Minibinder mutations against the C2 domain of cytosolic phospholipase A2 zeta

A tryptophan on a strand, next to a loop bearing two prolines, marks this site on the C2 domain of human cytosolic phospholipase A2 zeta. Every effect described here comes from scoring a predicted complex, so neither structures nor outcomes are measured.

Target sequence: EKRGPLWRHWRRETYPYYDLQVKVLRATNIRGTDLLSKADCYVQLWLPTASPSPAQTRIVANCSDPEWNETFHYQIHGAVKNVLELTLYDKDILGSDQLSLLLFDLRSLKCGQPHKHTF

Starting minibinder, 79 residues: GLYDAFGPEPFGALPRFLAASPEEKAKKKKIFRKDIPHLKRMVRIYQRMIPKGADDAKLRDELIEAHKFLIEEKKELIA

This is the structural model for those sequences.
Amino acid sequence: EKRGPLWRHWRRETYPYYDLQVKVLRATNIRGTDLLSKADCYVQLWLPTASPSPAQTRIVANCSDPEWNETFHYQIHGAVKNVLELTLYDKDILGSDQLSLLLFDLRSLKCGQPHKHTF
Amino acid sequence: GLYDAFGPEPFGALPRFLAASPEEKAKKKKIFRKDIPHLKRMVRIYQRMIPKGADDAKLRDELIEAHKFLIEEKKELIA
Repeated sequence: EKRGPLWRHWRRETYPYYDLQVKVLRATNIRGTDLLSKADCYVQLWLPTASPSPAQTRIVANCSDPEWNETFHYQIHGAVKNVLELTLYDKDILGSDQLSLLLFDLRSLKCGQPHKHTF
Repeated sequence: GLYDAFGPEPFGALPRFLAASPEEKAKKKKIFRKDIPHLKRMVRIYQRMIPKGADDAKLRDELIEAHKFLIEEKKELIA
């Protein structure tokens, strides 16, 4: 009655992993942390259930409407909770300032269908 | 809004077959061995977090469970 290792074995051996593509397009109306200059923006992607290190887009300098159009690839395990963290940063001489954060639960995705989010 | 983070075709979820040659399995086992220390570090990080509320505590616990699951599965596949 209780599900044991055999149940998981059957389901997992067939299709335990999925290919995920994340394309980071653009942002608009970004205000930098400096009053006199526009932001130097990049986006960091963090998906620790699929990768041991974060990834990031290139920096688009001095722009309030950056466009990246960069694609990132992951292989995710379909049986666990995968949460993609997207962080928008403004790069400064001494470091980076966080402008925005989005947590996206990947279980809401359907196979073979594109998904787009604007915030 | 402030920005768009995802494009119109971000996902193609393809079935992944783990049945493979002995050479491919050996490559996978090497990757799994490297993944386990990272996954253990994430569990420790989450365990030390102080949640801001009930929803945040639930998310933390679910992520701990996810990482522990991956650790055990990778150990099993290496064996």

The tryptophan is target W46. In the starting design, H38 and M42 on binder helix 2 rest against it and target P48. Binder helix 3 lies alongside, covering target T49, H77, V80, K81 and V83. The starting design is the first running best.

Round 1. E62S, on binder helix 3, scores far below the running best and is dropped. E62 lies against target K81 and forms a salt bridge with it. Serine is shorter and uncharged, so losing that pairing is the likely cost, although the variant has no reliable pose to inspect.

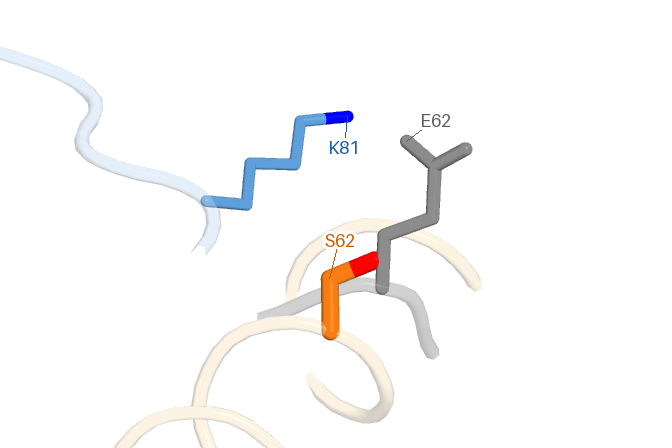
E62S beside target K81, with the old side chain in gray, the new one in orange and target residues in blue. In every panel, a dashed line is a polar contact in that particular model; the text goes by what most predictions agree on, which may be fewer bonds.

Round 2. F6M, on the binder's N-terminal strand, scores below the running best and is not kept. The mutation trades an aromatic ring for a flexible chain. F6 holds no consistent target contact in the starting design, and the variant cannot be placed with confidence, so contacts do not explain the drop.

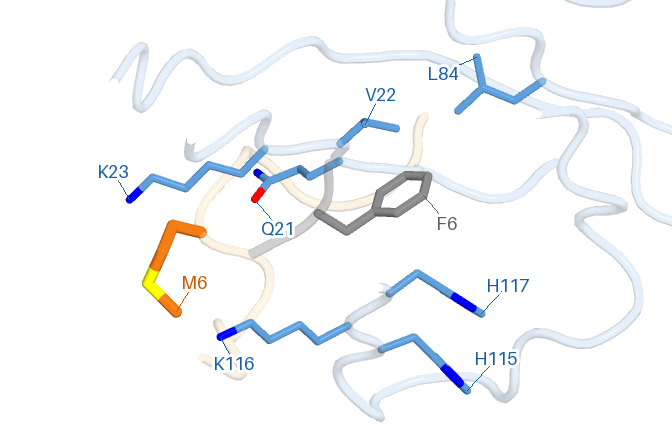
F6M overlaid on the earlier pose, near target V22, L84, H115 and H117.

Round 3. F6T+F69V scores far below the running best, which stands. Binder F69, on helix 3, covers target H77 and V80, and valine has much less reach. Both mutations replace a ring with a small branched side chain, but the resulting pose is uncertain and neither can be blamed alone.

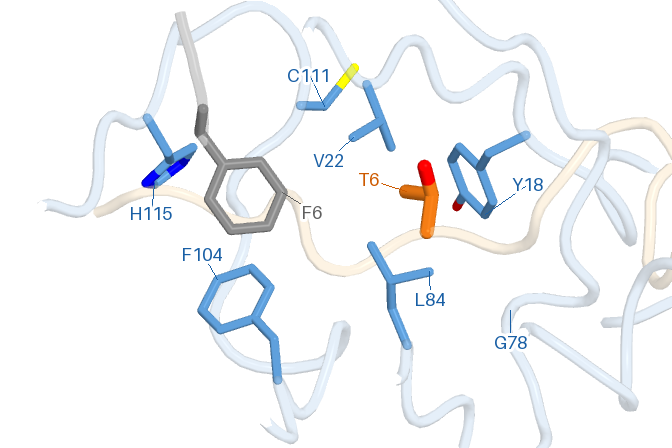
F6T overlaid on the earlier pose, near target V22, L84, F104 and H115.

Round 4. With E62K, the design scores far below the running best and is set aside. Lysine puts a positive charge where the binder had a salt bridge to target K81, and no dependable pose emerges. Since neutral serine also fares badly, loss of the acid may be enough to explain both results without invoking repulsion.

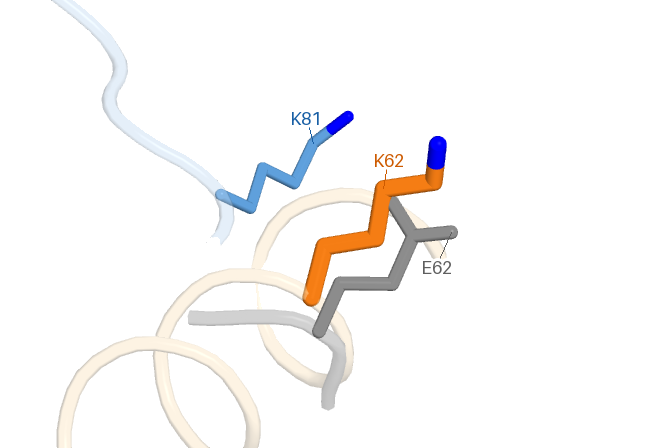
E62K overlaid on the earlier pose, beside target K81.

Round 5. H38Q, on helix 2, scores far below the running best and is dropped. Binder H38 nestles against target W46, P48 and P52 while hydrogen bonding to the backbone of P48 and S51. Glutamine can hydrogen bond too, but probably cannot replace the flat ring's packing. The variant's placement is unresolved.

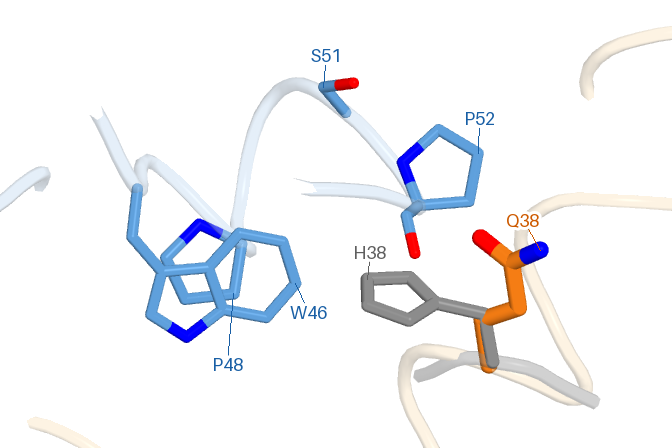
H38Q overlaid on the earlier pose, among target W46, P48, S51 and P52.

Round 6. The pair R16E+H38M scores far below the running best and is not carried forward. Binder R16, on helix 1, only grazes target Q75. Methionine at 38 offers nonpolar bulk without histidine's hydrogen bonds to the target loop. That is a plausible cause, but there is no trustworthy pose, and the charge reversal at 16 may contribute.

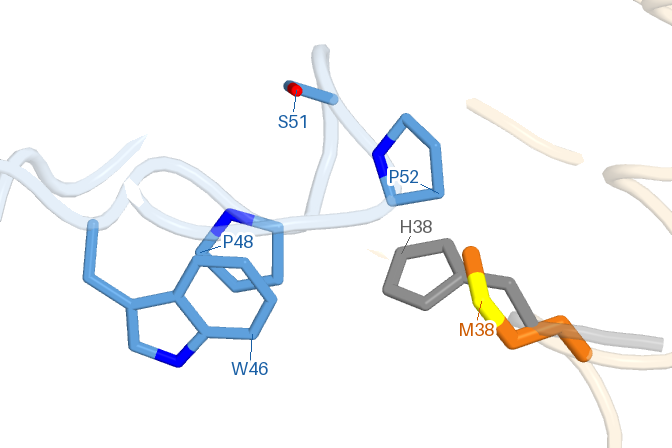
H38M overlaid on the earlier pose, among target W46, P48, S51 and P52.

Round 7. E73Y, on helix 3, scores far below the running best, which remains the starting design. Binder E73 hydrogen bonds to target H77. A bulky, neutral tyrosine is unlikely to put its hydroxyl where the carboxylate was, though the variant is too uncertainly placed to confirm this.

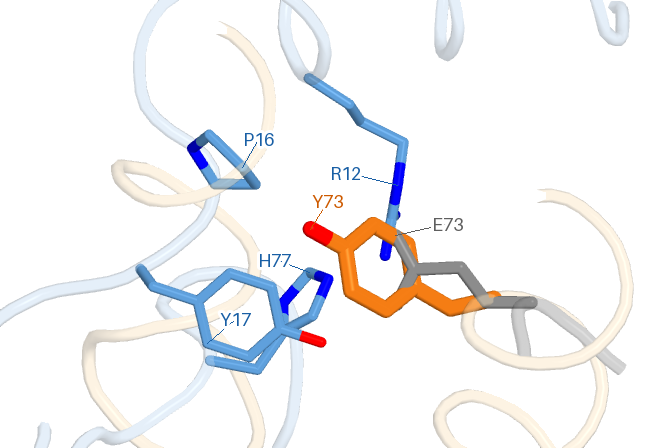
E73Y overlaid on the earlier pose, near target R12, P16, Y17 and H77.

Round 8. D4V, on the binder strand, scores far above the running best and takes its place. D4 only brushes target L25 and K116, whereas V4 makes a backbone hydrogen bond with target H117 and leans on F119. The pose shifts: binder G1 pairs with the backbone of target T28, and binder L2 reaches target L86 and F119. Valine favors extended strands and is easier to bury than aspartate, which probably helps this segment join the target's sheet.

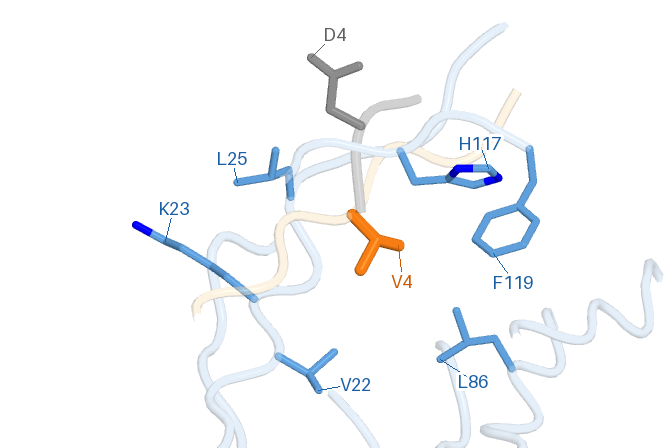
D4V with the old binder overlaid on the new pose, near target L25, L86, H117 and F119.

Round 9. Y3L+H38Y scores far below the running best, now the D4V design, and is discarded. On the binder strand, L3 keeps the backbone bonds to target L25 and R26 and the packing against them and T118. On helix 2, Y38 loses target W46, the packing on P48 and the bond to S51, while binder M42 also leaves P48. The contacts point to an oversized ring at 38, though neither mutation is tested alone.

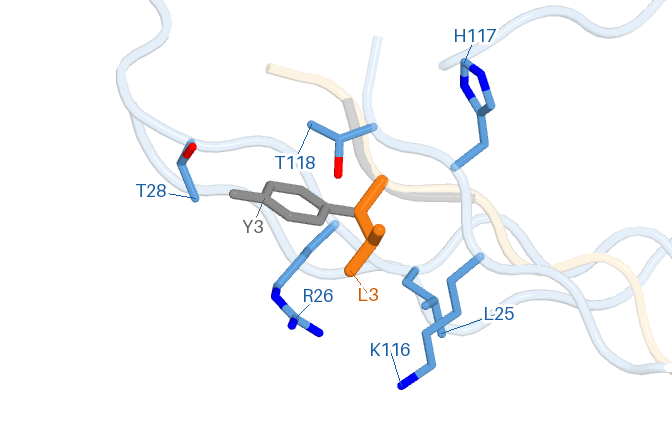
Y3L beside target L25, R26, T28 and T118.

Round 10. G1Y+P15L scores far below the running best and is not kept. At the strand's tip, Y1 retains the backbone bond to target T28 and adds contact with T118. However, binder L2 loses target L86 and F119, and binder F6 trades target H115 for H117. Position 15, on helix 1, has no lasting contact as either residue. The tyrosine may unseat the strand, or removing proline may alter the binder's shape.

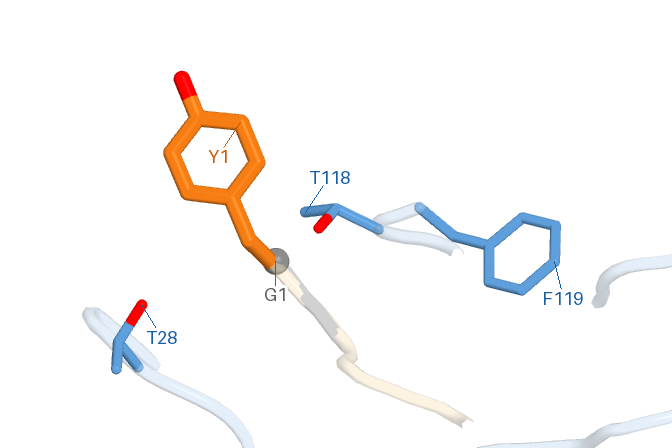
G1Y beside target T28, T118 and F119.

Round 11. On helix 2, M42I scores far below the running best and is dropped. M42 spans target W46 and P48, but isoleucine touches only P48. Neighboring binder H38 also loses its contact with W46 and both its packing and its hydrogen bond at P48. A long, unbranched side chain seems to let both binder residues settle on this patch.

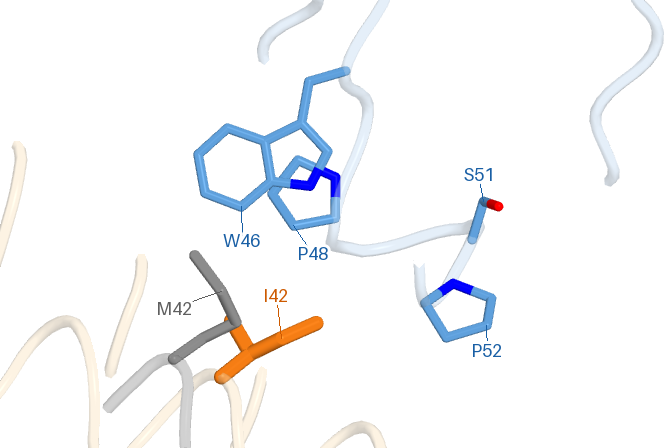
M42I beside target W46, P48, S51 and P52.

Round 12. G7W+P8L, on the binder strand, scores above the running best, and both mutations are carried forward. W7 keeps the backbone bond to target Q21 and lays its ring over G112, Q113 and P114. L8 retains proline's contacts with target L20, C111 and G112, gives up K110, and adds Y18, I76 and L109. Binder F11 also gains a backbone bond to target Y17. Fuller nonpolar packing probably helps, but the credit cannot be divided here.

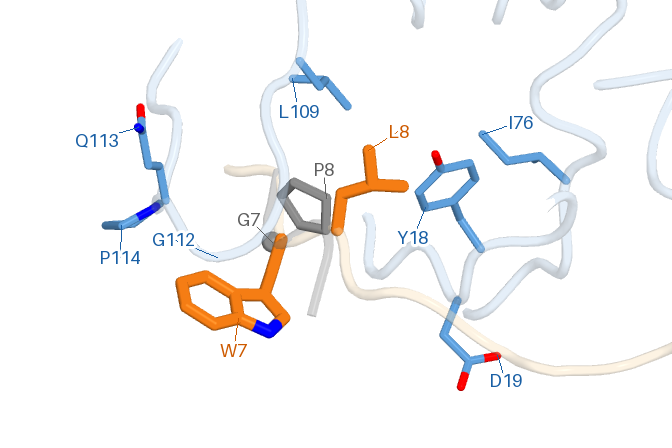
G7W+P8L among target Y18, I76, L109, G112, Q113 and P114.

Round 13. F11S, in the loop after the strand, scores above the running best and replaces it. Serine preserves the backbone bond to target Y17 and the contacts with Y17 and Y18, while shedding the ring's contacts with D19 and Q75. Binder L14 now meets target P16 and Y17 as binder A13 leaves Y17, and binder L59 meets target K81. The smaller residue may give helix 1 room to settle.

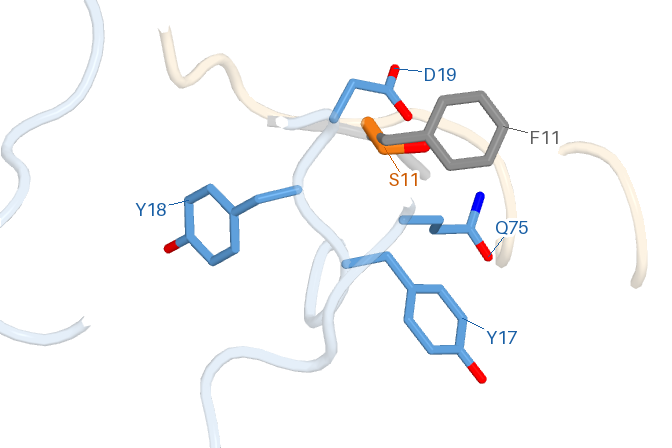
F11S beside target Y17, Y18, D19 and Q75.

Round 14. L70F, on helix 3, scores far below the running best and is set aside. L70 fits among target T49, H77 and V80, and phenylalanine leaves all of them for Y17. Binder L14 loses target P16 and Y17, and binder L8 loses target I76. Despite new contacts from helix 2, the ring appears too large for this spot and seems to disturb the wider interface.

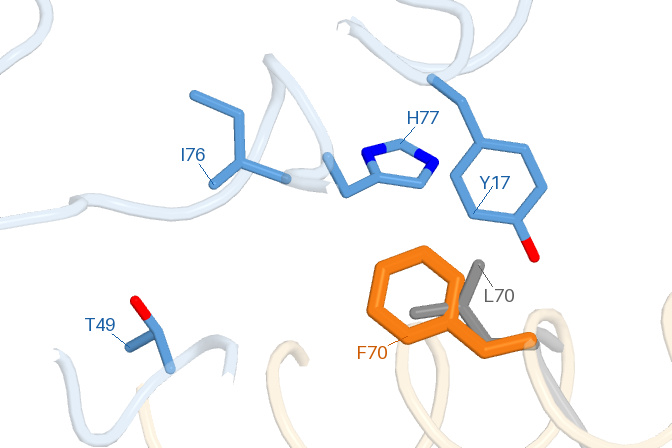
L70F with the old binder overlaid on the new pose, near target Y17, T49, I76 and H77.

Round 15. G1D+W7T scores about level with the running best, which is retained. Both strand positions keep their backbone bonds, to target T28 and Q21 respectively. D1 adds contact with target T118, while T7 gives up the packing over G112, Q113 and P114. Unless the effects cancel, the tryptophan is dispensable, which hints that L8 matters more in round 12.

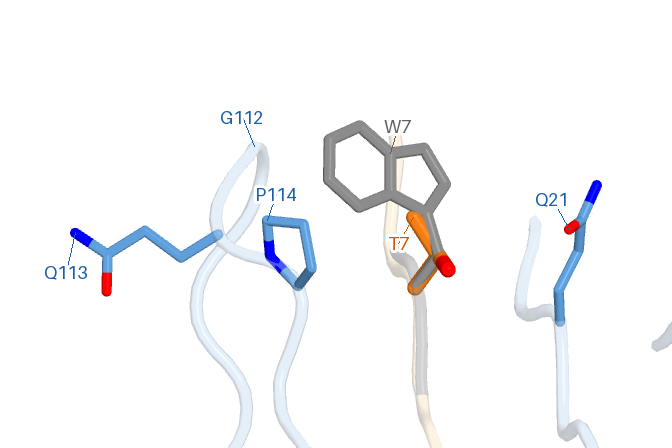
W7T beside target Q21, G112, Q113 and P114.

Round 16. With L2V, on the strand, the design scores much the same as the running best, and L2 stays. Valine keeps the backbone bond to target F119 and the packing against L102 and F119, but falls short of V43 and L86. Those extra contacts seem to add little once the strand is paired and a nonpolar side chain is in place.

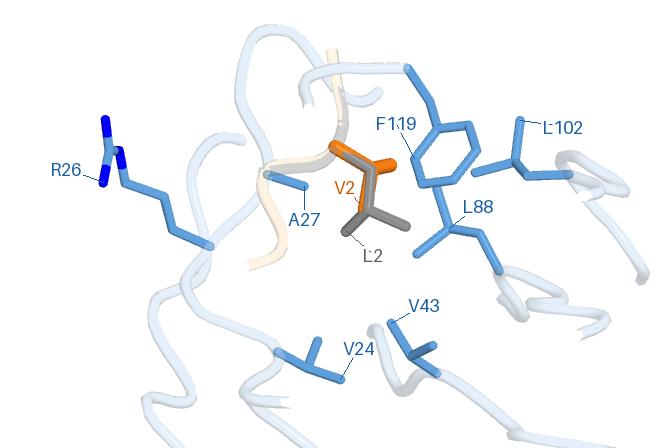
L2V among target V24, V43, L102 and F119.

Round 17. E9F+L77W scores below the running best and is dropped. On the strand, F9 keeps the backbone bond to target D19 and removes a close approach of like charges. On helix 3, W77 touches target W10, as leucine does. Meanwhile binder W7 moves from target G112 and Q113 to Q21 and K23, and binder E73 loses its packing on target Y17. These rearrangements may outweigh the charge relief, but neither mutation is isolated.

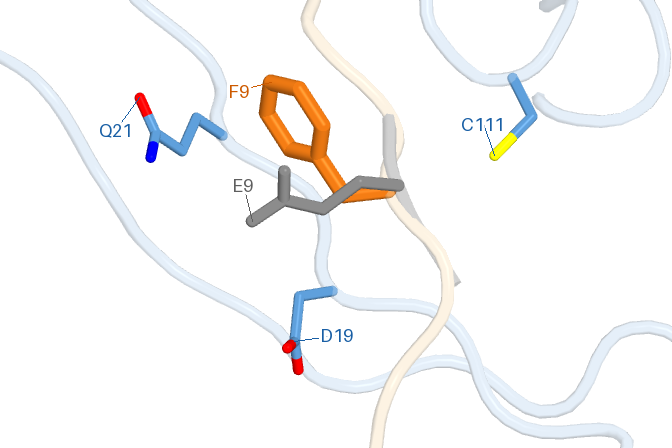
E9F beside target D19, Q21 and C111.

Round 18. F69I, on helix 3, scores on a par with the running best and is not adopted. The ring touches target W10, H77 and V80, whereas isoleucine keeps only V80. This suggests that covering V80 is the useful part of the job.

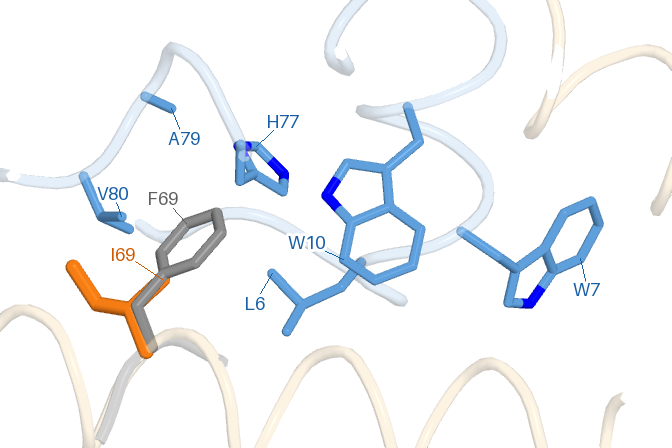
F69I near target W10, H77, A79 and V80.

Round 19. F69L scores about even with the running best, so F69 remains. Leucine likewise holds only target V80, and binder L77 loses target W10 as well. Both aliphatic replacements are tolerated, so these contacts with W10 appear to count for little.

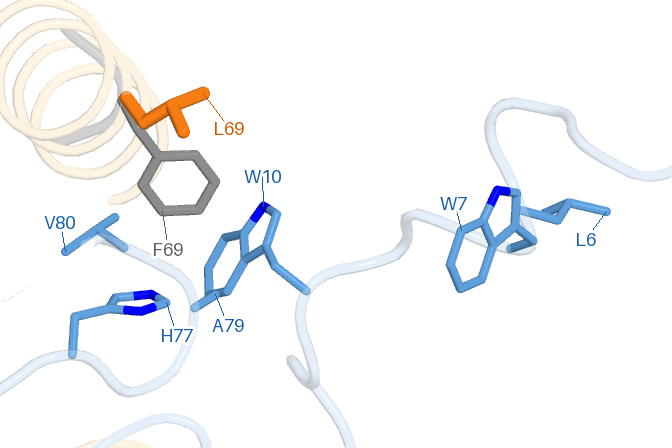
F69L near target W10, H77, A79 and V80.

The best design overall is that of round 13, which carries D4V+G7W+P8L+F11S. It scores far above the starting design, and its interface is predicted with confidence.

Final sequence: GLYVAFWLEPSGALPRFLAASPEEKAKKKKIFRKDIPHLKRMVRIYQRMIPKGADDAKLRDELIEAHKFLIEEKKELIA

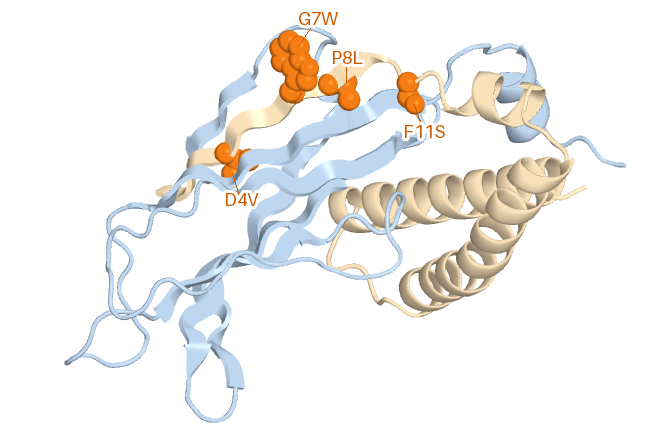
The final complex, with the target in pale blue, the binder in pale orange and the side chains of D4V+G7W+P8L+F11S as orange spheres.

The predictions favor a binder that pairs a strand with the target's backbone and fills the adjoining nonpolar surface. Valine at binder position 4, against target F119, gives the clearest gain over an acid. In the final model, binder F6 sits among target L20, V22, L84, F104, L106, L109 and H115, and binder L8 reaches target Y18 and I76. Serine is preferred to phenylalanine at binder position 11. Position 2 accepts leucine or valine, and position 7 may not need a large ring.

On the helices, the predictions favor binder H38 and M42 against target W46 and its proline loop, an acid at 62 facing target K81, leucine at 70 among target T49, H77 and V80, and glutamate at 73 bonding to target H77. Binder position 69 can cover target V80 with phenylalanine, isoleucine or leucine. The changes to avoid are removing or reversing the charge at 62, replacing the histidine at 38, branching close to the backbone at 42, and putting aromatic rings at 70 or 73.